User: The target is a bacterial VOC domain-containing protein: MSELEHVNVTVPDPKATAGMLIDLFGWHIRWEGPSMEGQGYTVHVGSEKSYVALYTGPGPQTVPKKDASYVTRGGLNHLGVVVDDLDAVETKVKSLGFEPTSHADYEPGRRFYFTDADGVEIEVISYDKV

The starting nanobody is: QVQLVESGGGLVQPGGSLRLSCAASGSIDLIIGMGWYRQAPGEQRESVASMRPYAGPKYADSVKGRFTISRDNAKNTVALQMNSLKPEDTAVYYCHARLYIGRKPEDYWGQGTQVTVSS

Computed backbone of the complex, before any changes:
């Protein structure tokens, strides 16, 4: 059996982004350190089953145009995170100064999106009852 | 093991300025946020200003435009510049930090520093 274990995302400050993900989702740091090639720094943050590898990249970063991934082949558009209490997470997201958008209520649940300070789009999902 | 050390309180006249400082020390894996709370006699403790590495600073409406929170990245230190002080700002000011240690974020508090604004 195969499972998606992680994705790798370039961010300017892996420890700062890890702090946000811990604050919002109750995740933990699974590992951190310099890359094997000695270029850049990585933090693995997630749950027991899966994680995000937050990476500086091997050199200088660039900032893409907003929404460029949606029209770029091979682009990664957002991370999806399932949570138990969607409203509680939304309150926390607002308190951090981010704007929840694209609220939907459909089978099998509810969700919203937000974009963090680094331009990483996150979909937050709850599969609660009706 | 983790300590928050505040400094910079005191007595000042209305319209004056003070600068509070707080340093976090000990074995800290990650600072999630640092900030300041205050409590006047007979009142509940209230948030004054906070700063997180992944978000901009936040201020209570009552201090917006007069107080500025800042961080010294190298020293795990947060400061609160308090200008145009009013008698209503008289309170004990507490440093607050949310720190990730082990696999768990926890809230830590300083012992408090008195700020008195009086003629």
């Amino acid at each position: 059996m195969s499972e998606l274990e992680h994705v790798n995302v370039t961010v300017p400050d892996p420890k700062a982004t890890a702090g946000m993900l811990i604050d919002l989702f109750g995740w933990h740091i699974r590992w951190e350190g310099p890359s094997m090639e000695g270029q850049g720094y990585t933090v693995h943050v997630g749950s027991e089953k899966s994680y995000v590898a937050l990476y500086t990249g091997p050199g200088p970063q660039t900032v893409p145009k907003k929404d460029a991934s949606y029209v770029t082949r091979g682009g990664l558009n957002h991370l999806g995170v399932v949570v138990d209490d969607l409203d509680a997470v939304e309150t926390k997201v607002k308190s951090l100064g981010f704007e929840p958008t694209s609220h939907a209520d459909y089978e099998p649940g509810r969700r919203f999106y937000f974009t963090d300070a680094d331009g990483v789009e996150i979909e937050v999902i709850s599969y609660d009852k009706v | 093991q983790v300590q928050l050390v505040e400094s910079g309180g005191g007595l000042v006249q209305p319209g004056g300025s003070l600068r509070l400082s707080c340093a976090a020390s000990g074995s800290i894996d990650l600072i999630i946020g640092m900030g300041w709370y205050r409590q006047a006699p007979g009142e509940q403790r209230e948030s004054v200003a906070s700063m997180r590495p992944y978000a901009g600073p936040k201020y209570a409406d009552s201090v917006k435009g007069r107080f500025t929170i800042s961080r010294d990245n190298a020293k795990n230190t947060v400061a609160l510049q308090m200008n145009s002080l009013k008698p209503e700002d008289t309170a004990v000011y507490y440093c607050h930090a949310r720190l990730y240690i082990g696999r768990k974020p926890e809230d830590y508090w300083g012992q408090g520093t008195q700020v008195t604004v009086s003629s």

How does it sit on the target?

Model: Numbered sequentially along each chain, the binder's CDR1 and CDR2 lie against the target helix around Lys15 to Asp23, with CDR2 also reaching target Leu96. Binder Arg52, Tyr54 and Arg98 converge on target Asp23, while CDR3 extends to the target strand carrying His28 and Ile29. All structures and outcomes here are computed predictions, unconfirmed by experiment.

User: What happens with L30Y, Y54Q and R98K together?

Model: Binder Leu30 touches target Lys15, Tyr54 nestles between target helices, and Arg98 forms a salt bridge with target Asp23. The variant ranks far worse, with no reliable placement. Losing the aromatic ring may matter, but the three effects cannot be separated.

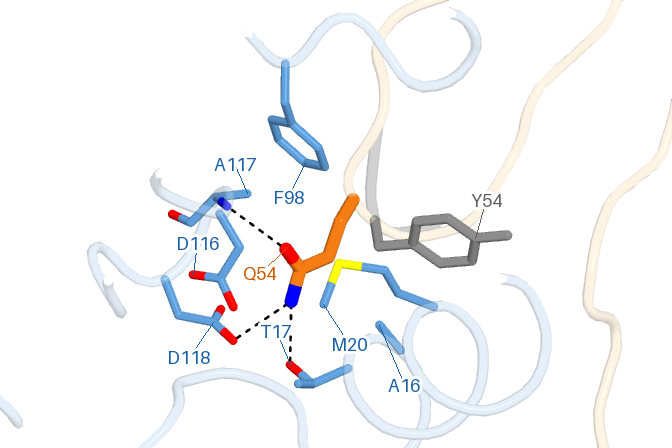
Y54Q near target Ala16, Met20 and Phe98, with the old side chain gray, the new one orange and target residues blue. These views use one predicted model apiece and draw its polar contacts as dashes; only those that persist from model to model count as bonds in the text.

User: What about G102S?

Model: Binder Gly102, in CDR3, has no consistent contact with the target. The variant is a better predicted binder and becomes the parent sequence. Serine makes no lasting contact either, so contacts do not explain the gain; it may restrict the loop's flexibility.

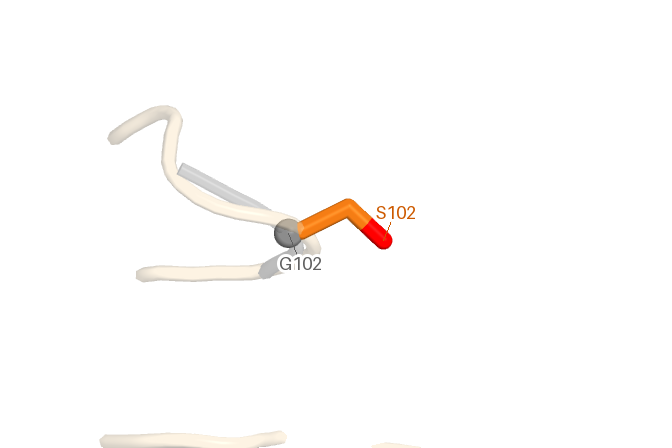
G102S, with no target residue near enough to draw.

User: And I32V?

Model: Binder Ile32, in CDR1, rests against target Gly19 and Asp23. Valine underperforms badly in silico, leaving the binding geometry uncertain. Being one carbon smaller, it may fail to fill the space over the target's glycine.

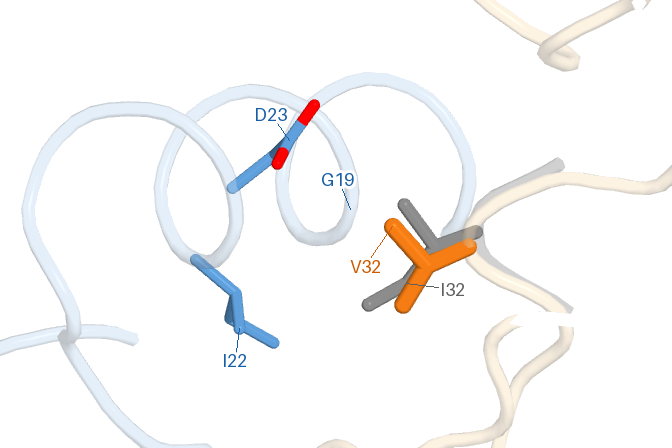
I32V beside target Gly19, Ile22 and Asp23.

User: How does R103S fare?

Model: Binder Arg103, in CDR3, lies against target His28 and hydrogen-bonds to it. The variant is a poorer predicted binder. Serine only grazes that histidine, probably because it lacks arginine's reach.

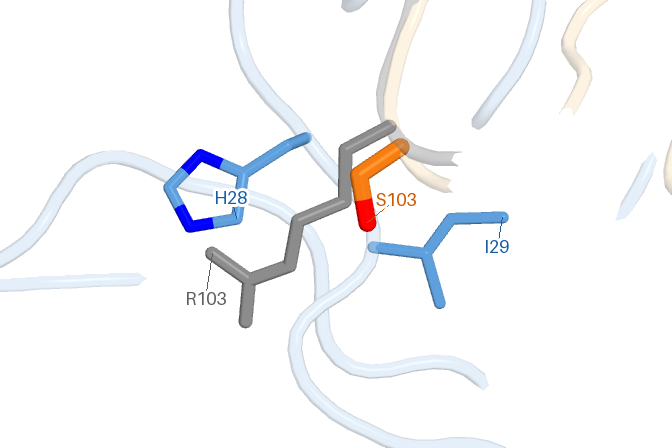
R103S beside target His28 and Ile29.

User: What does L30E do?

Model: Binder Leu30, in CDR1, leans on target Lys15. Glutamate is predicted to destabilize the complex greatly, and no dependable pose emerges. Although an acid could pair with lysine, this contact probably relies on the lysine's hydrocarbon stem.

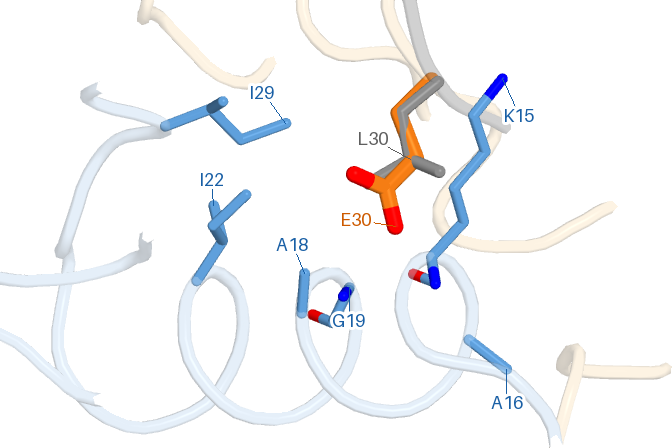
L30E overlaid on the parent pose, near target Lys15, Ile22 and Ile29.

User: What about I32S?

Model: This replaces the binder isoleucine covering target Gly19 and Asp23. The variant ranks far worse and cannot be placed with confidence. As with valine, the likely problem is lost nonpolar bulk, here with a polar hydroxyl added.

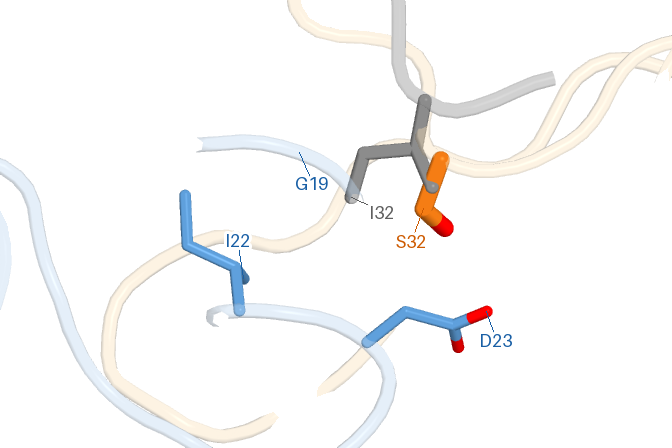
I32S overlaid on the parent pose, near target Gly19, Ile22 and Asp23.

User: And a trial combining I32L, K58F and R103G?

Model: Binder Ile32 meets target Gly19 and Asp23, binder Lys58 skims target Lys94, Ser95 and Gly97, and binder Arg103 holds target His28. The ranking is essentially unchanged, so the parent sequence stays.

Binder Leu32 touches target Gly19, while Phe58 and Gly103 make no stable contact. Binder Arg52 gains a hydrogen bond to the target's Ser95 backbone, and binder Tyr54 gains packing against target Asp23. However, the binder loses its Arg98 salt bridge and its Pro105 contact with target Ile22. These changes may cancel out.

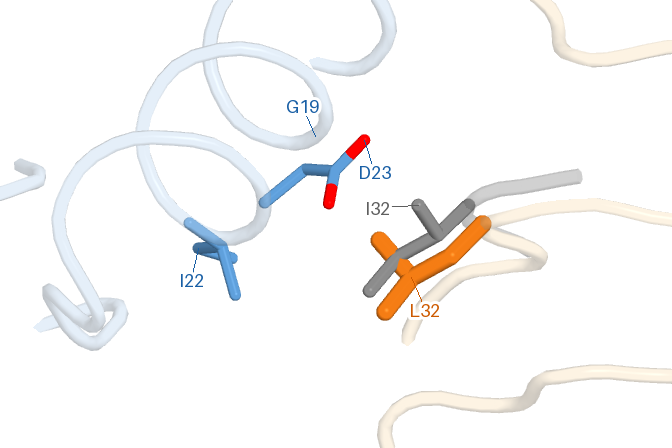
I32L beside target Gly19, Ile22 and Asp23.

User: How does L30R fare?

Model: The mutation again replaces the binder leucine against target Lys15. It gives a much poorer predicted binder with no settled pose. Repulsion from the lysine is possible, but since both charges fare badly, lost hydrophobic packing is the simpler inference.

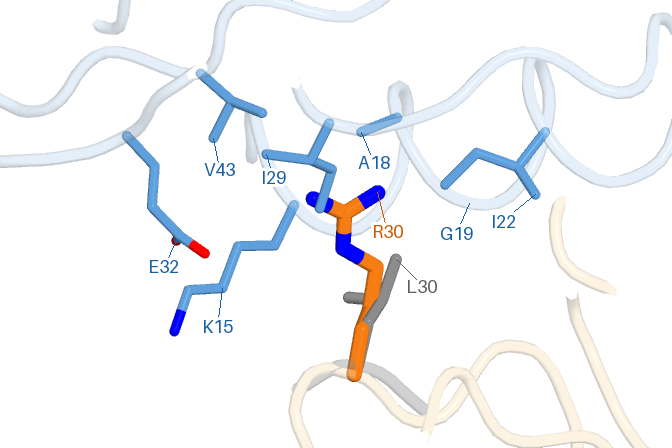
L30R overlaid on the parent pose, near target Lys15, Ile29 and Glu32.

User: What happens with Y100F?

Model: Binder Tyr100, in CDR3, sits against target Ile22, His28 and Ile29 and hydrogen-bonds to the Ile29 backbone. Phenylalanine ranks far worse, without a trustworthy pose. It keeps the ring and lacks only the hydroxyl, suggesting that this hydrogen bond anchors the loop.

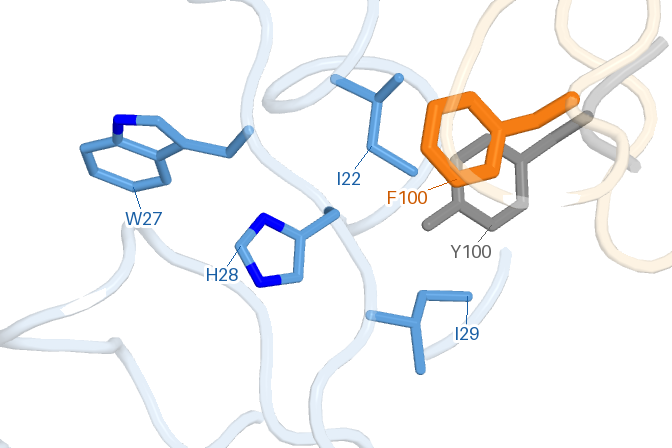
Y100F overlaid on the parent pose, near target Ile22, His28 and Ile29.

User: And Y100R?

Model: This exchanges the same binder tyrosine, bonded to the target strand, for a flexible cation. It underperforms severely in silico, and its placement is unresolved. Arginine can donate hydrogen bonds, but presumably cannot mimic a hydroxyl held in position by a rigid ring.

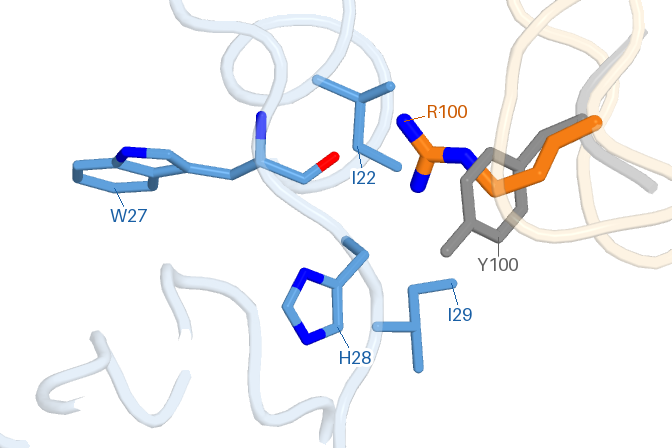
Y100R overlaid on the parent pose, near target Ile22, His28 and Ile29.

User: What does R52H do?

Model: Binder Arg52, in CDR2, forms a salt bridge with target Asp23. Histidine is predicted to stabilize the complex and joins G102S in the parent sequence. It rests against target Leu96, while binder Arg98 now lies near the like-charged target Lys92. A compact ring may fit better here, and the lost bridge may be dispensable because binder Arg98 already pairs with that aspartate.

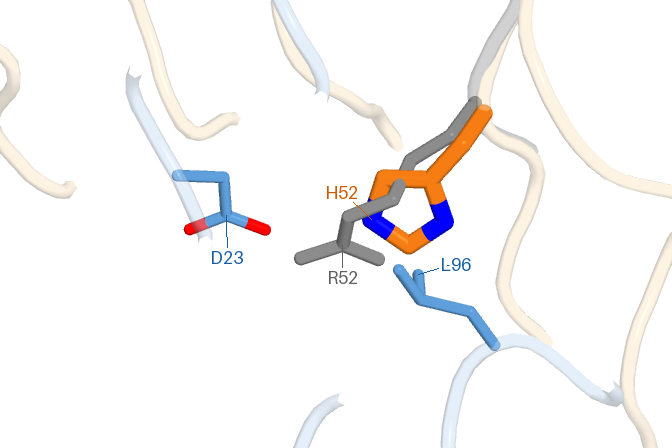
R52H beside target Asp23 and Leu96.

User: What about Y54R, Y100E and R103S together?

Model: Binder Tyr54 contacts the target helices, Tyr100 grips the target strand, and Arg103 engages target His28 and, in this parent, Glu48. The combination is a far poorer predicted binder with no credible pose. Replacing both tyrosines with charged residues probably disrupts packing, though no single mutation can be blamed.

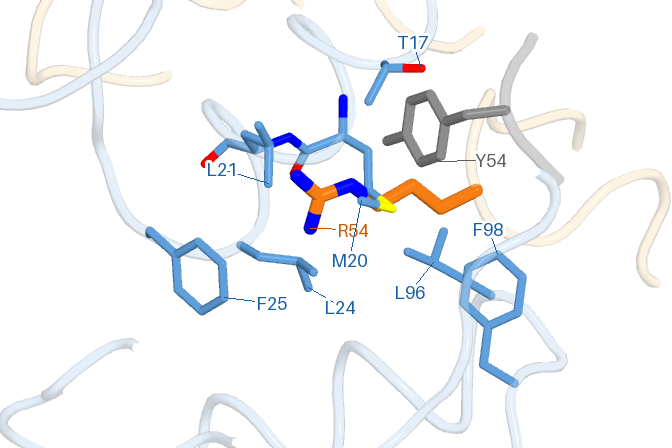
Y54R overlaid on the parent pose, near target Met20, Leu24 and Leu96.

User: How do I32L, K58F and P105V fare?

Model: Binder Ile32 covers target Gly19 and Asp23, binder Lys58 now contacts target Leu96 and Gly97, and binder Pro105 meets target Ile22. The variant outperforms the parent sequence in silico, so all three mutations carry forward.

In the binder, Leu32 keeps both contacts, Phe58 has no regular partner, and Val105 only brushes target Ile22, while Leu30 gains contact with target Ile29. CDR1 may be seated more snugly. I32L and K58F also appear in the neutral trial with R103G, but the parents differ, so credit stays with the combination.

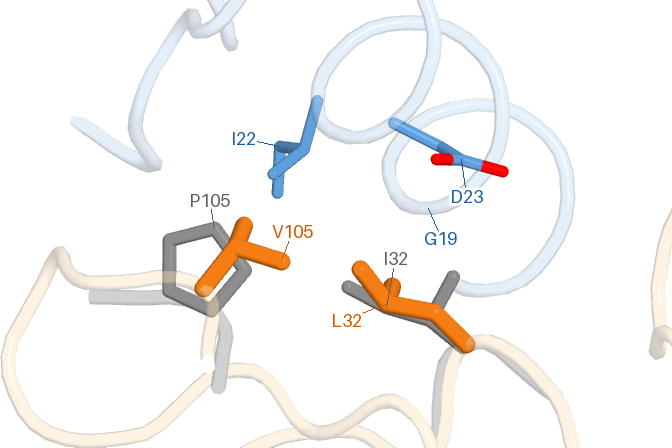
I32L and P105V beside target Gly19, Ile22 and Asp23.

User: And A55D?

Model: Binder Ala55, in CDR2, touches target Leu96. Aspartate ranks far worse. It still touches that leucine, so the likely cost is stripping water from a charged group beside a nonpolar surface.

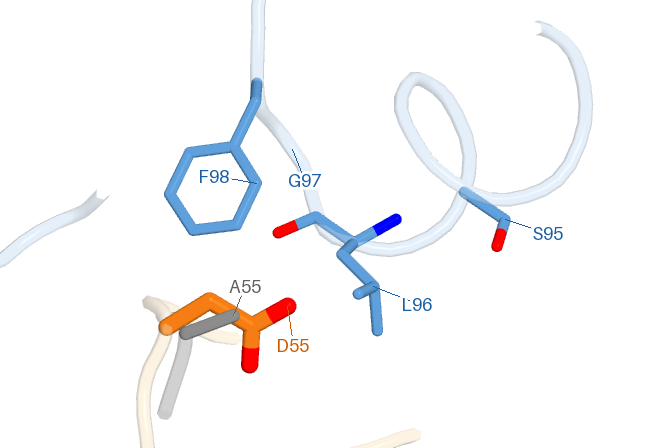
A55D beside target Ser95, Leu96, Gly97 and Phe98.

User: What happens with Y54L?

Model: Binder Tyr54 fits among target Ala16, Gly19, Met20 and Leu96 and hydrogen-bonds to target Asp23. Leucine is predicted to destabilize the complex sharply. It contacts target Ala16, Thr17 and Met20 but loses Gly19, Leu96 and the hydrogen bond. Hydrophobicity alone seems insufficient to span the two helices.

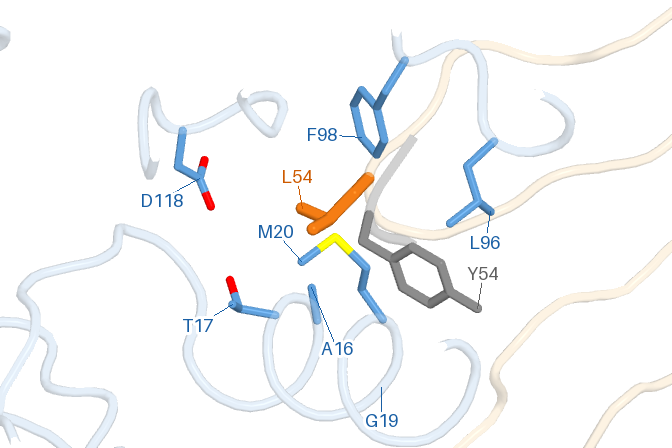
Y54L among target Ala16, Thr17, Met20 and Leu96.

User: What does P53E do?

Model: Binder Pro53, in CDR2, rests on target Ala16. Glutamate makes a poorer predicted binder. The contact persists, so the cause is unclear; proline may shape the loop, and alanine offers a charge no partner.

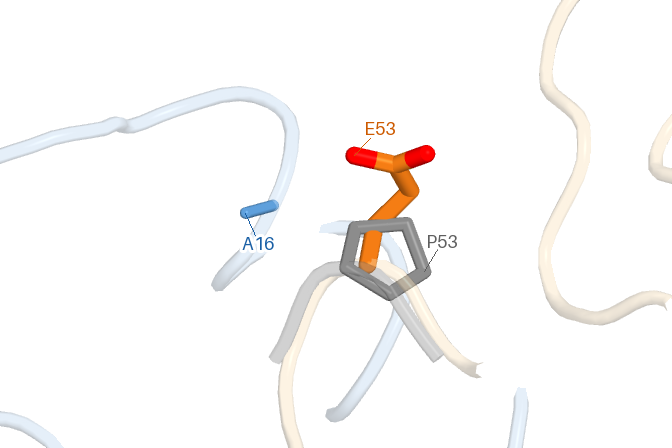
P53E beside target Ala16.

User: Which design is best overall?

Model: The design carrying I32L, R52H, K58F, G102S and P105V, which has a confidently modelled interface and ranks far better than the start: QVQLVESGGGLVQPGGSLRLSCAASGSIDLILGMGWYRQAPGEQRESVASMHPYAGPFYADSVKGRFTISRDNAKNTVALQMNSLKPEDTAVYYCHARLYISRKVEDYWGQGTQVTVSS

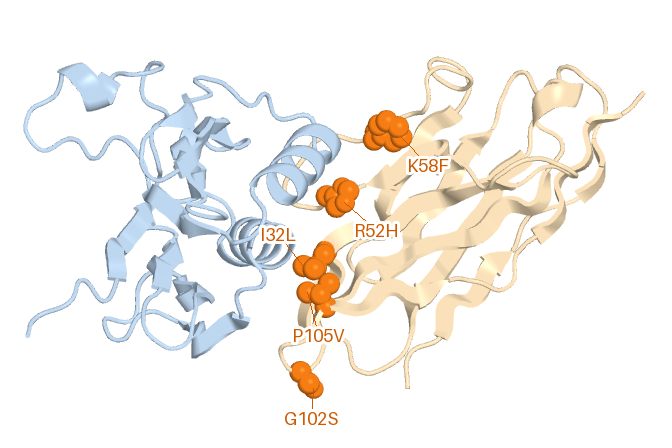
The final complex, with the target pale blue, the binder pale orange and side chains that differ from the start as orange spheres.

User: What does this target want from a binder?

Model: The predictions favor two binder tyrosines that combine packing with hydrogen bonding: Tyr54 between the helices, bonded to target Asp23, and Tyr100, bonded to the backbone of target Ile29. In CDR1 they favor nonpolar bulk, with leucine at 30 and isoleucine or leucine at 32. In CDR2, compact His52 and Ala55 suit target Leu96, and Pro53 suits target Ala16.

In CDR3, serine is preferred to glycine at 102, and long Arg103 reaches target His28 and Glu48. Binder Arg98 retains its salt bridge to target Asp23, though it is never varied alone, and binder Leu32, Phe58 and Val105 are supported only as a group. The predictions argue against charges at binder positions 30, 53 and 55, smaller side chains at 32, and replacing either tyrosine.